# Design review: a nanobody against a Solidesulfovibrio response regulator

The binder covered a largely hydrophobic surface formed by two helices and their neighbouring loops, edged by a pair of aspartates and an arginine. This surface belongs to a Solidesulfovibrio response regulator with CheY-like receiver, AAA-type ATPase and DNA-binding domains, of which the sequence below may represent just one. All structures and binding changes described here were computed, and none was confirmed by measurement.

Target sequence: MEHCVNRPKATLCIAERNANIRELLRREFAREGYGVVTAGSGAEVLMRLASPVGVDLLVLDDEIADPDGGSLVPLLTRLYPELAVVLHVYAGADAAGQGLRQVEKGGDFERLKAVVGEVLGAQAQAK

Starting nanobody (VHH), 113 residues: DVQLQASGGGSVQAGGSLRLSCVASQNDFEIAFVGWYRQVPGSQRERVALIFGGVTLYAGSVEGRFTISRDNAKNSIYLQMNNLKPEDSAVYYCRAQFDGNYWGQGTQVTVSS

Structure prediction before any mutation:
Amino acid sequence: MEHCVNRPKATLCIAERNANIRELLRREFAREGYGVVTAGSGAEVLMRLASPVGVDLLVLDDEIADPDGGSLVPLLTRLYPELAVVLHVYAGADAAGQGLRQVEKGGDFERLKAVVGEVLGAQAQAK
Amino acid sequence: DVQLQASGGGSVQAGGSLRLSCVASQNDFEIAFVGWYRQVPGSQRERVALIFGGVTLYAGSVEGRFTISRDNAKNSIYLQMNNLKPEDSAVYYCRAQFDGNYWGQGTQVTVSS
Repeated sequence: MEHCVNRPKATLCIAERNANIRELLRREFAREGYGVVTAGSGAEVLMRLASPVGVDLLVLDDEIADPDGGSLVPLLTRLYPELAVVLHVYAGADAAGQGLRQVEKGGDFERLKAVVGEVLGAQAQAK
Repeated sequence: DVQLQASGGGSVQAGGSLRLSCVASQNDFEIAFVGWYRQVPGSQRERVALIFGGVTLYAGSVEGRFTISRDNAKNSIYLQMNNLKPEDSAVYYCRAQFDGNYWGQGTQVTVSS
């Protein structure tokens, strides 16, 4: 019997505080062929990013904060300036101060999956 | 339950060095996210240094002068402070995050000009 090795097309970190939503997102992106690691807190995000596995893109829920409070984005920019980040936010959030792609939370994850693909595609073209 | 004990503070002249230590009383969990913080009376607590996995982060005011390190065999975290300045005077606290946030009692550092 021959072993099949499936290599993911990219590795995502899915940061979401709600465990049920986190598992739903993990399954949705795994079905798309991504490797997925998850995090339920800002500290877990930082631990995942420090792992040798490597993360190509972080999907960051707006409820995931810096371990000391406030937005995690400034710390990520300082520590991982090359990391692609997609913000997953509630309606009415303003991205102007952060400069990152945002996806508004909706009834399904199709828009989020599309934006993740766009961001990863753009990075590959820029090299 | 985890208790953290910070020590190593003291008085030193500007340009001097101190080494702070933080010892966990027991470790039923892997220490994943730890740091040093400092506070001057009347001010908000300032994050000084973090260590998590193989990554370290420093406040800009201490970068190049302070070094955070870990000794897993002794359940200890250290802060080596070189080229100390009067503005480094503060009570220093260690922090560890496991299933919750745990803080040491603090150790005073006083740097005279």

Numbering runs sequentially along each chain and follows no antibody scheme. At the start, binder Phe33 in CDR1 rested against target Ala43, Leu46 and Pro67. In CDR2, binder Phe52 covered target Leu46 and Ala50, while binder Leu57 met target Leu75, Arg78 and Leu79. The binder's framework Arg47 and CDR3 Arg95 formed salt bridges to the target loop carrying Asp66 and Asp68.

## 1. Tyrosine 58 to tryptophan

The predicted effect of changing tyrosine 58 to tryptophan in CDR2 was a decrease in binding. The backbone hydrogen bond to target Arg78 disappeared, and the tryptophan found no lasting partner. The binder also shifted, drawing its Phe33 away from target Ala43 and Leu46, perhaps to accommodate the larger ring.

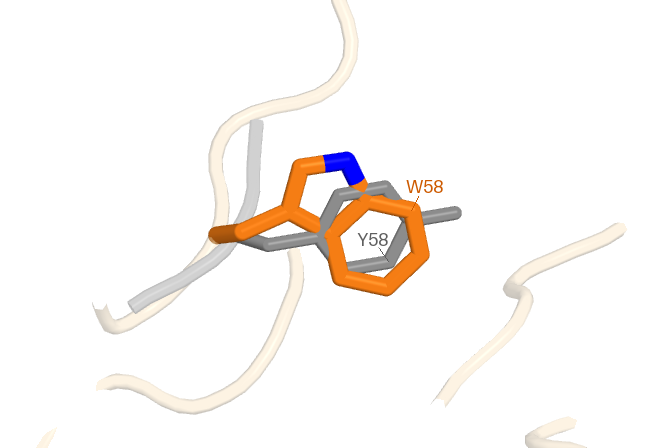
Tyrosine 58 (gray) to tryptophan (orange), with the old binder laid onto the new pose and no target residue (blue in other close-ups) near enough to draw. The close-ups each come from a single predicted structure, whose polar contacts are dashed; the text goes by what most predictions agree on, which may be fewer bonds.

## 2. Phenylalanine 52 to valine

Against the parent, still the starting design, phenylalanine 52 to valine was predicted to give a far poorer binder. The ring had covered target Leu46 and Ala50, and the variant could not be placed reliably. With these neighbours, valine may have left too much space unfilled.

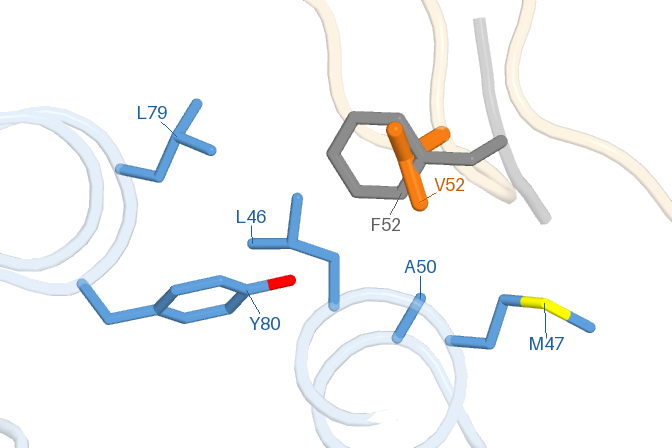
Phenylalanine 52 to valine, beside target Leu46, Met47, Ala50, Leu79 and Tyr80.

## 3. Leucine 57 to aspartate

With leucine 57 changed to aspartate, predicted affinity rose. The position gave up target Leu75, kept target Leu79 and formed a salt bridge with target Arg78. That charge pairing probably outweighed both the reduced packing and the loss of binder Tyr58's backbone hydrogen bond. This variant became the parent.

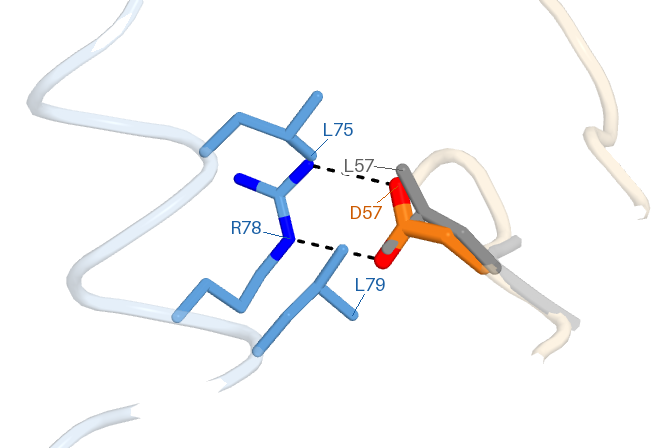
Leucine 57 to aspartate, beside target Leu75, Arg78 and Leu79.

## 4. Valine 55 to arginine

Once valine 55 to arginine was introduced in CDR2, modelled binding weakened. Valine had touched target Ala50 and Leu79, whereas arginine lay along target Leu79 and Tyr80 and hydrogen-bonded to the former's backbone. Despite gains elsewhere, binder Phe33 lost target Ala43 and binder Arg95 lost its hydrogen bond to target Pro67. The new charge had no acidic partner, which may have added to the cost.

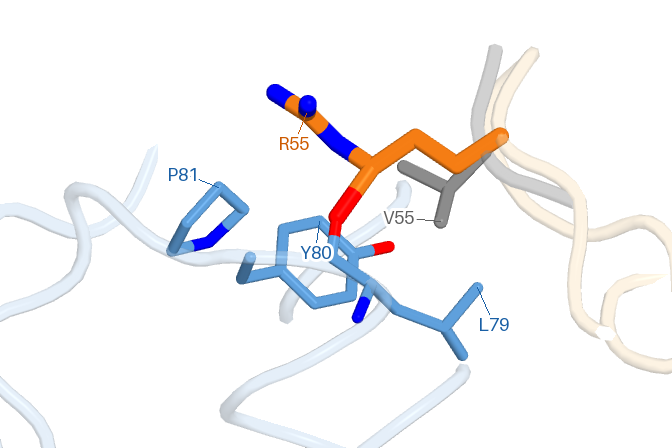
Valine 55 to arginine near target Leu79, Tyr80 and Pro81, with the old binder laid onto the new pose.

## 5. Phenylalanine 33 to lysine, arginine 95 to glutamine

Together, phenylalanine 33 to lysine and arginine 95 to glutamine were predicted to weaken binding greatly. No dependable complex emerged. One substitution put a charge against a hydrophobic patch and the other removed a salt bridge to target Asp68, so either could have been responsible.

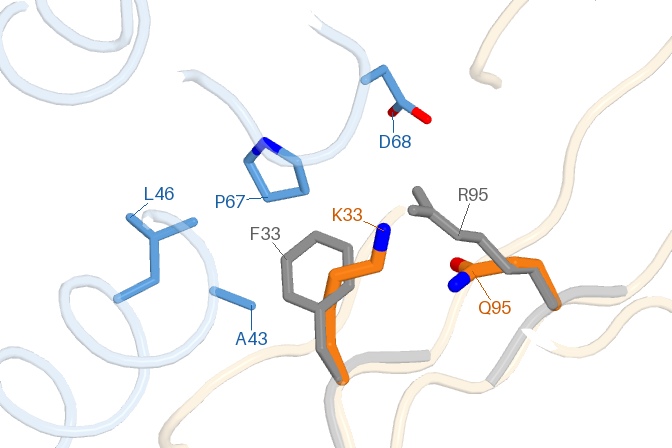
Phenylalanine 33 to lysine and arginine 95 to glutamine, laid onto the parent's pose near target Ala43, Leu46, Pro67 and Asp68.

## 6. Phenylalanine 33 to tryptophan

For phenylalanine 33 to tryptophan, the computed change in binding was a decrease. The indole kept target Leu46 and Pro67 but lost target Ala43, suggesting that the extra bulk sat poorly in this parent.

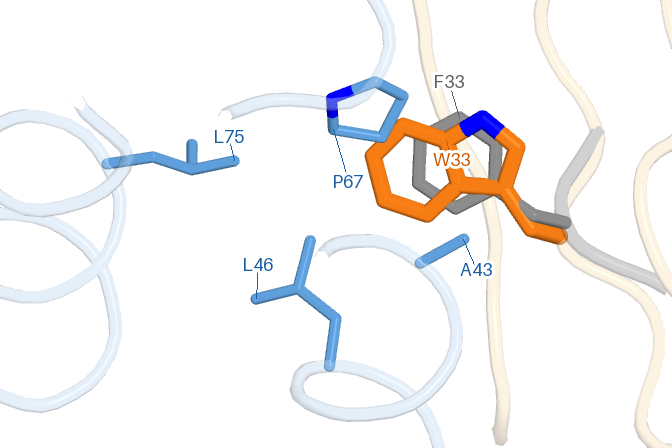
Phenylalanine 33 to tryptophan, beside target Ala43, Leu46, Pro67 and Leu75.

## 7. Phenylalanine 33 to methionine, valine 55 to histidine, aspartate 57 to leucine

Relative to the parent, these three substitutions were predicted to leave a much poorer binder. They replaced an aromatic contact, a small hydrophobic contact and the salt bridge to target Arg78. The binder's placement became uncertain, and their separate effects could not be resolved.

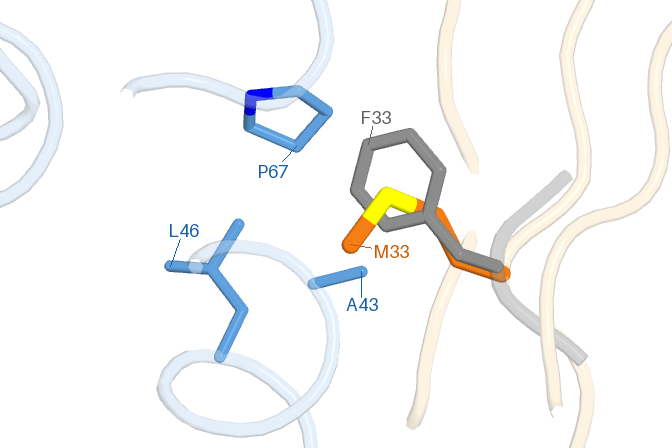
Phenylalanine 33 to methionine, beside target Ala43, Leu46 and Pro67.

## 8. Alanine 32 to tyrosine, aspartate 57 to tyrosine

When alanine 32 to tyrosine and aspartate 57 to tyrosine went in together, predicted affinity rose. Binder Tyr57 spread across target Leu75, Arg78 and Leu79, while binder Glu63 took over the salt bridge to that arginine. The design thus appeared to regain packing without giving up charge pairing. Binder position 32 only grazed target Met47, before and after. Both substitutions were carried forward.

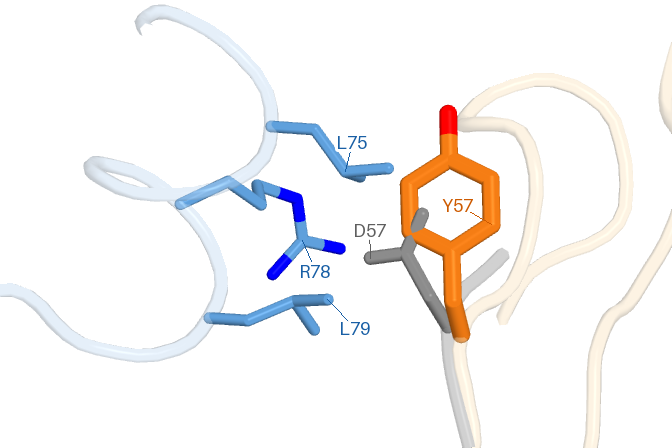
Aspartate 57 to tyrosine, beside target Leu75, Arg78 and Leu79.

## 9. Tyrosine 57 to histidine, tyrosine 58 to phenylalanine

On introducing tyrosine 57 to histidine and tyrosine 58 to phenylalanine, binding was expected to weaken. Histidine met the same target residues as before, and binder position 58 still just brushed target Arg78. The contacts did not explain the decline.

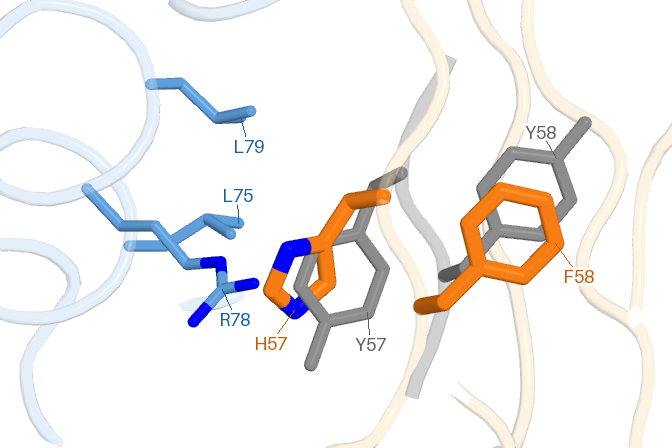
Tyrosine 57 to histidine and tyrosine 58 to phenylalanine, beside target Leu75, Arg78 and Leu79.

## 10. Phenylalanine 33 to tryptophan

In the parent carrying Tyr32 and Tyr57, phenylalanine 33 to tryptophan was predicted to weaken binding sharply. As in variant 6, target Ala43 was lost while target Leu46 and Pro67 stayed in contact. Why the penalty was larger here was unclear.

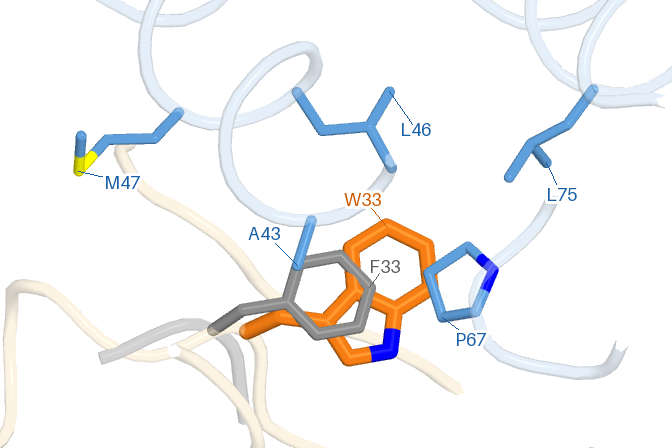
Phenylalanine 33 to tryptophan, among target Ala43, Leu46, Met47, Pro67 and Leu75.

## 11. Phenylalanine 33 to tryptophan, tyrosine 57 to aspartate, glutamine 97 to tyrosine

The predicted result of these three substitutions was a large decrease in binding. Binder Trp33 kept the phenylalanine's partners and added target Leu75, and binder Asp57 replaced binder Glu63 in the salt bridge to target Arg78. In CDR3, the new tyrosine touched target Ala43 as glutamine had. So little was lost that the contacts could not account for the drop.

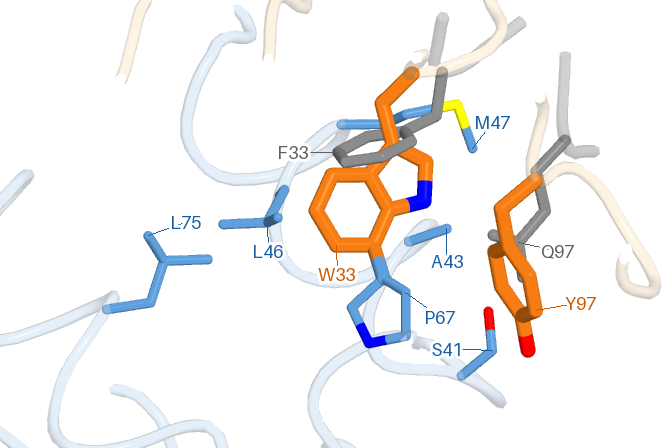
Phenylalanine 33 to tryptophan and glutamine 97 to tyrosine, near target Ala43, Leu46, Met47, Pro67 and Leu75.

## 12. Valine 55 to arginine

Compared with the parent, valine 55 to arginine was predicted to make a poorer binder. Arginine kept target Ala50, added target Tyr80 and hydrogen-bonded to the backbone of target Leu79. However, its charge again went unpaired and binder Phe52 lost target Ala50, which plausibly outweighed the gains.

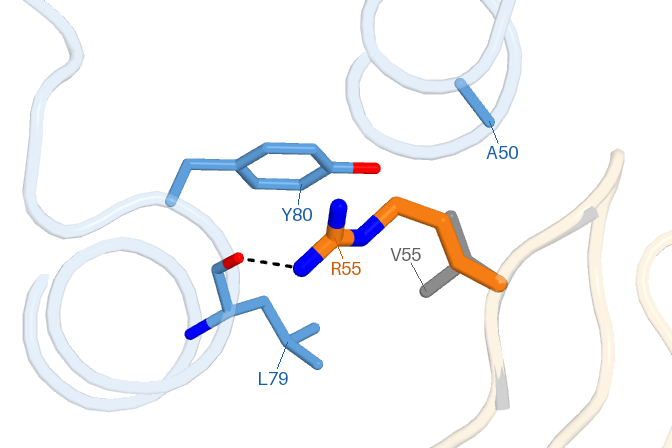
Valine 55 to arginine, beside target Ala50, Leu79 and Tyr80.

## 13. Phenylalanine 52 to valine

With phenylalanine 52 changed to valine, computed affinity fell steeply. The ring had spanned target Leu46, Met47, Ala50 and Leu79, and valine reached only the first. In this setting it seemed too short to bridge the two helices.

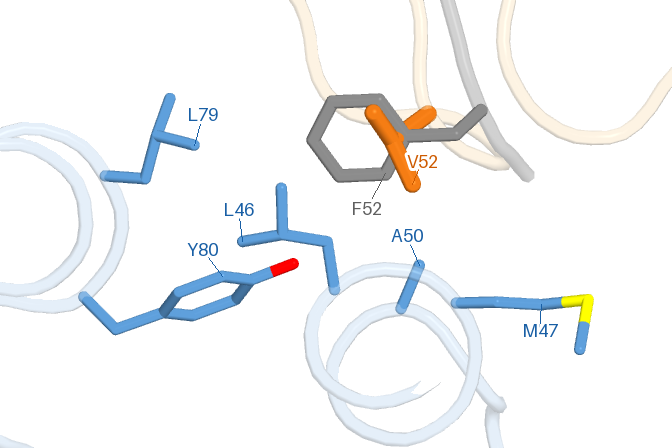
Phenylalanine 52 to valine, among target Leu46, Met47, Ala50, Leu79 and Tyr80.

## 14. Tyrosine 57 to aspartate

After tyrosine 57 to aspartate was introduced, modelled binding weakened. Aspartate paired with target Arg78 but lost target Leu75, and binder Glu63 lost its salt bridge. Because binder Tyr32 stayed in place, this reversal suggested that the tyrosine at position 57 had contributed to the gain in variant 8.

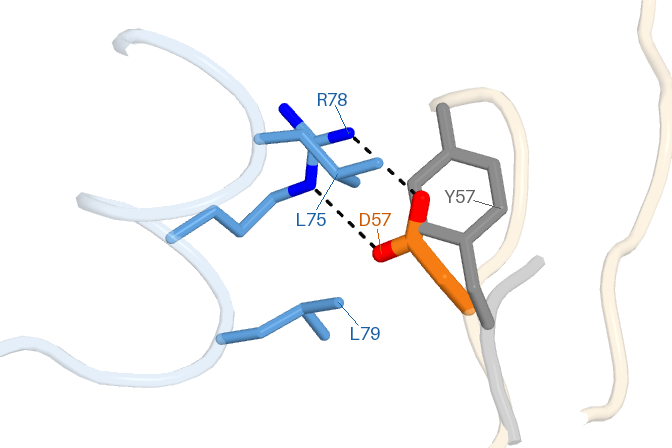
Tyrosine 57 to aspartate, beside target Leu75, Arg78 and Leu79.

## 15. Phenylalanine 52 to tryptophan, valine 55 to methionine

Phenylalanine 52 to tryptophan with valine 55 to methionine was predicted to weaken binding greatly. Tryptophan gained a hydrogen bond to the backbone of target Leu46, and methionine reached target Tyr80. Both positions lost target Ala50, however, and binder Glu63 lost its salt bridge. Two larger side chains may have crowded this part of the interface.

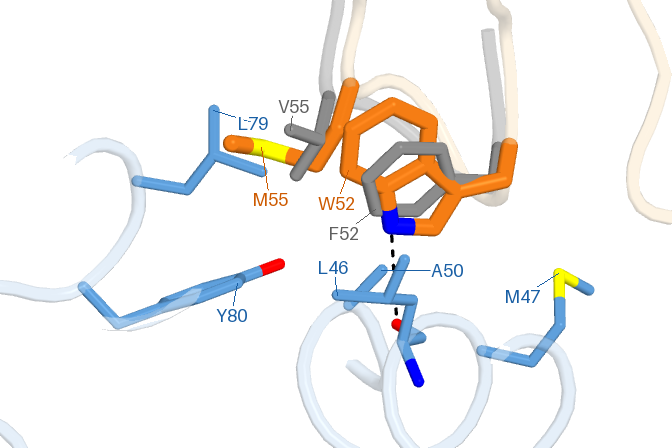
Phenylalanine 52 to tryptophan and valine 55 to methionine, near target Leu46, Met47, Ala50, Leu79 and Tyr80.

## 16. Phenylalanine 33 to tryptophan, phenylalanine 52 to valine, glutamine 97 to tyrosine

For these three substitutions, the computed change in binding was an increase. Binder Trp33 held target Ala43, Leu46 and Pro67 and hydrogen-bonded to the alanine's backbone. Binder Val52 met target Leu46, Ala50, Leu79 and Tyr80, making a backbone hydrogen bond to the last. Target Met47, formerly under binder Phe52, was taken up by binder Tyr97 and Tyr32. Binder Arg95 lost its hydrogen bond to target Pro67.

Made singly, the substitutions at positions 33 and 52 had each badly hurt this parent's predicted binding. The smaller residue may have made room for the larger, although the tyrosine at 97 was never isolated and could also have mattered. All three were carried forward.

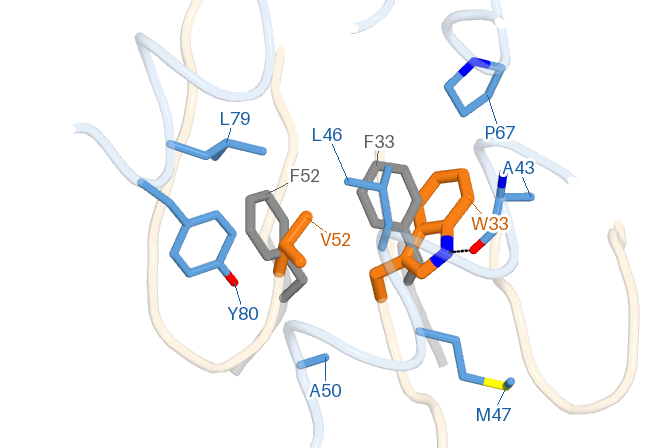
Phenylalanine 52 to valine and phenylalanine 33 to tryptophan near target Ala43, Leu46, Pro67, Leu79 and Tyr80, with the old binder laid onto the new pose.

## 17. Arginine 95 to tyrosine

Against the new parent, arginine 95 to tyrosine was predicted to leave a far poorer binder. Tyrosine could not reproduce the salt bridge to target Asp68, and the binder had no well-defined position. Read with variant 5, this suggested that the positive charge helped anchor the complex.

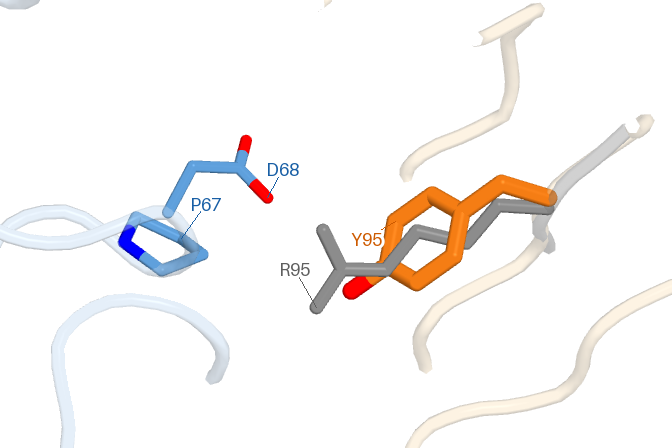
Arginine 95 to tyrosine, laid onto the parent's pose beside target Pro67 and Asp68.

## 18. Valine 55 to arginine

When valine 55 to arginine went into this parent, predicted affinity rose. Arginine retained valine's contacts with target Leu79 and Tyr80 and hydrogen-bonded to the leucine's backbone. Unlike in variants 4 and 12, it also formed a salt bridge with target Glu82, perhaps brought within reach by the repacked interface. Binder Tyr97 gained target Glu44, while binder Tyr32 left target Met47. The substitution was kept.

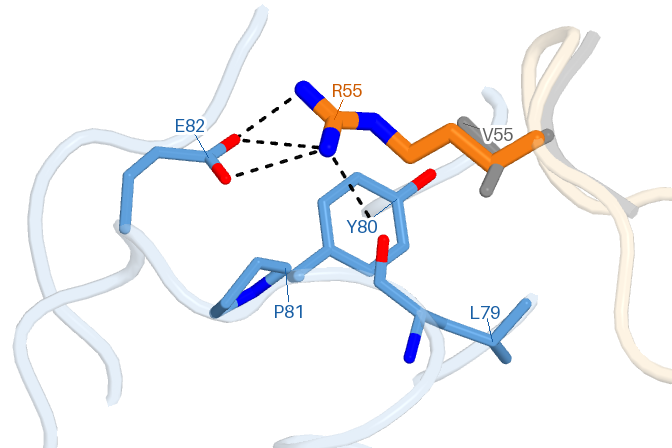
Valine 55 to arginine, beside target Leu79, Tyr80, Pro81 and Glu82.

## The final design

Variant 18 was the best overall, with a confidently modelled interface and far better predicted binding than the start. It differed from the starting binder in carrying Tyr32, Trp33, Val52, Arg55, Tyr57 and Tyr97.

Final sequence: DVQLQASGGGSVQAGGSLRLSCVASQNDFEIYWVGWYRQVPGSQRERVALIVGGRTYYAGSVEGRFTISRDNAKNSIYLQMNNLKPEDSAVYYCRAYFDGNYWGQGTQVTVSS

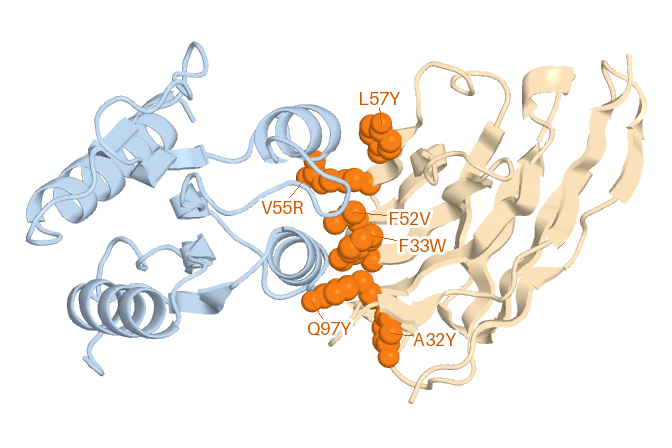
The final complex, with the target pale blue, the binder pale orange and side chains that differ from the start as orange spheres.

## What this target wants from a binder

The predictions favored positive charge against target Asp66 and Asp68, supplied by binder Arg47 and Arg95 and supported by a hydrogen bond from binder Tyr37. Of these, only position 95 was varied, and both variants lacking its arginine fared very poorly.

Over the hydrophobic centre around target Leu46, they favored an aromatic ring at binder position 33 with a hydrophobic partner of complementary size at 52. Two phenylalanines served, and tryptophan with valine, accompanied by tyrosine at 97, served better. Tyrosine was preferred at binder position 57, across target Leu75, Arg78 and Leu79, while arginine at 55 helped only when it reached target Glu82. The value of binder Tyr32 remained unknown.

The predictions argued against resizing binder position 33 or 52 alone, placing tryptophan at 58, or leaving a charge at 55 unpaired. They also favored retrying rejected substitutions once their neighbours had changed, since three of those in the final design had first lowered predicted binding on their own.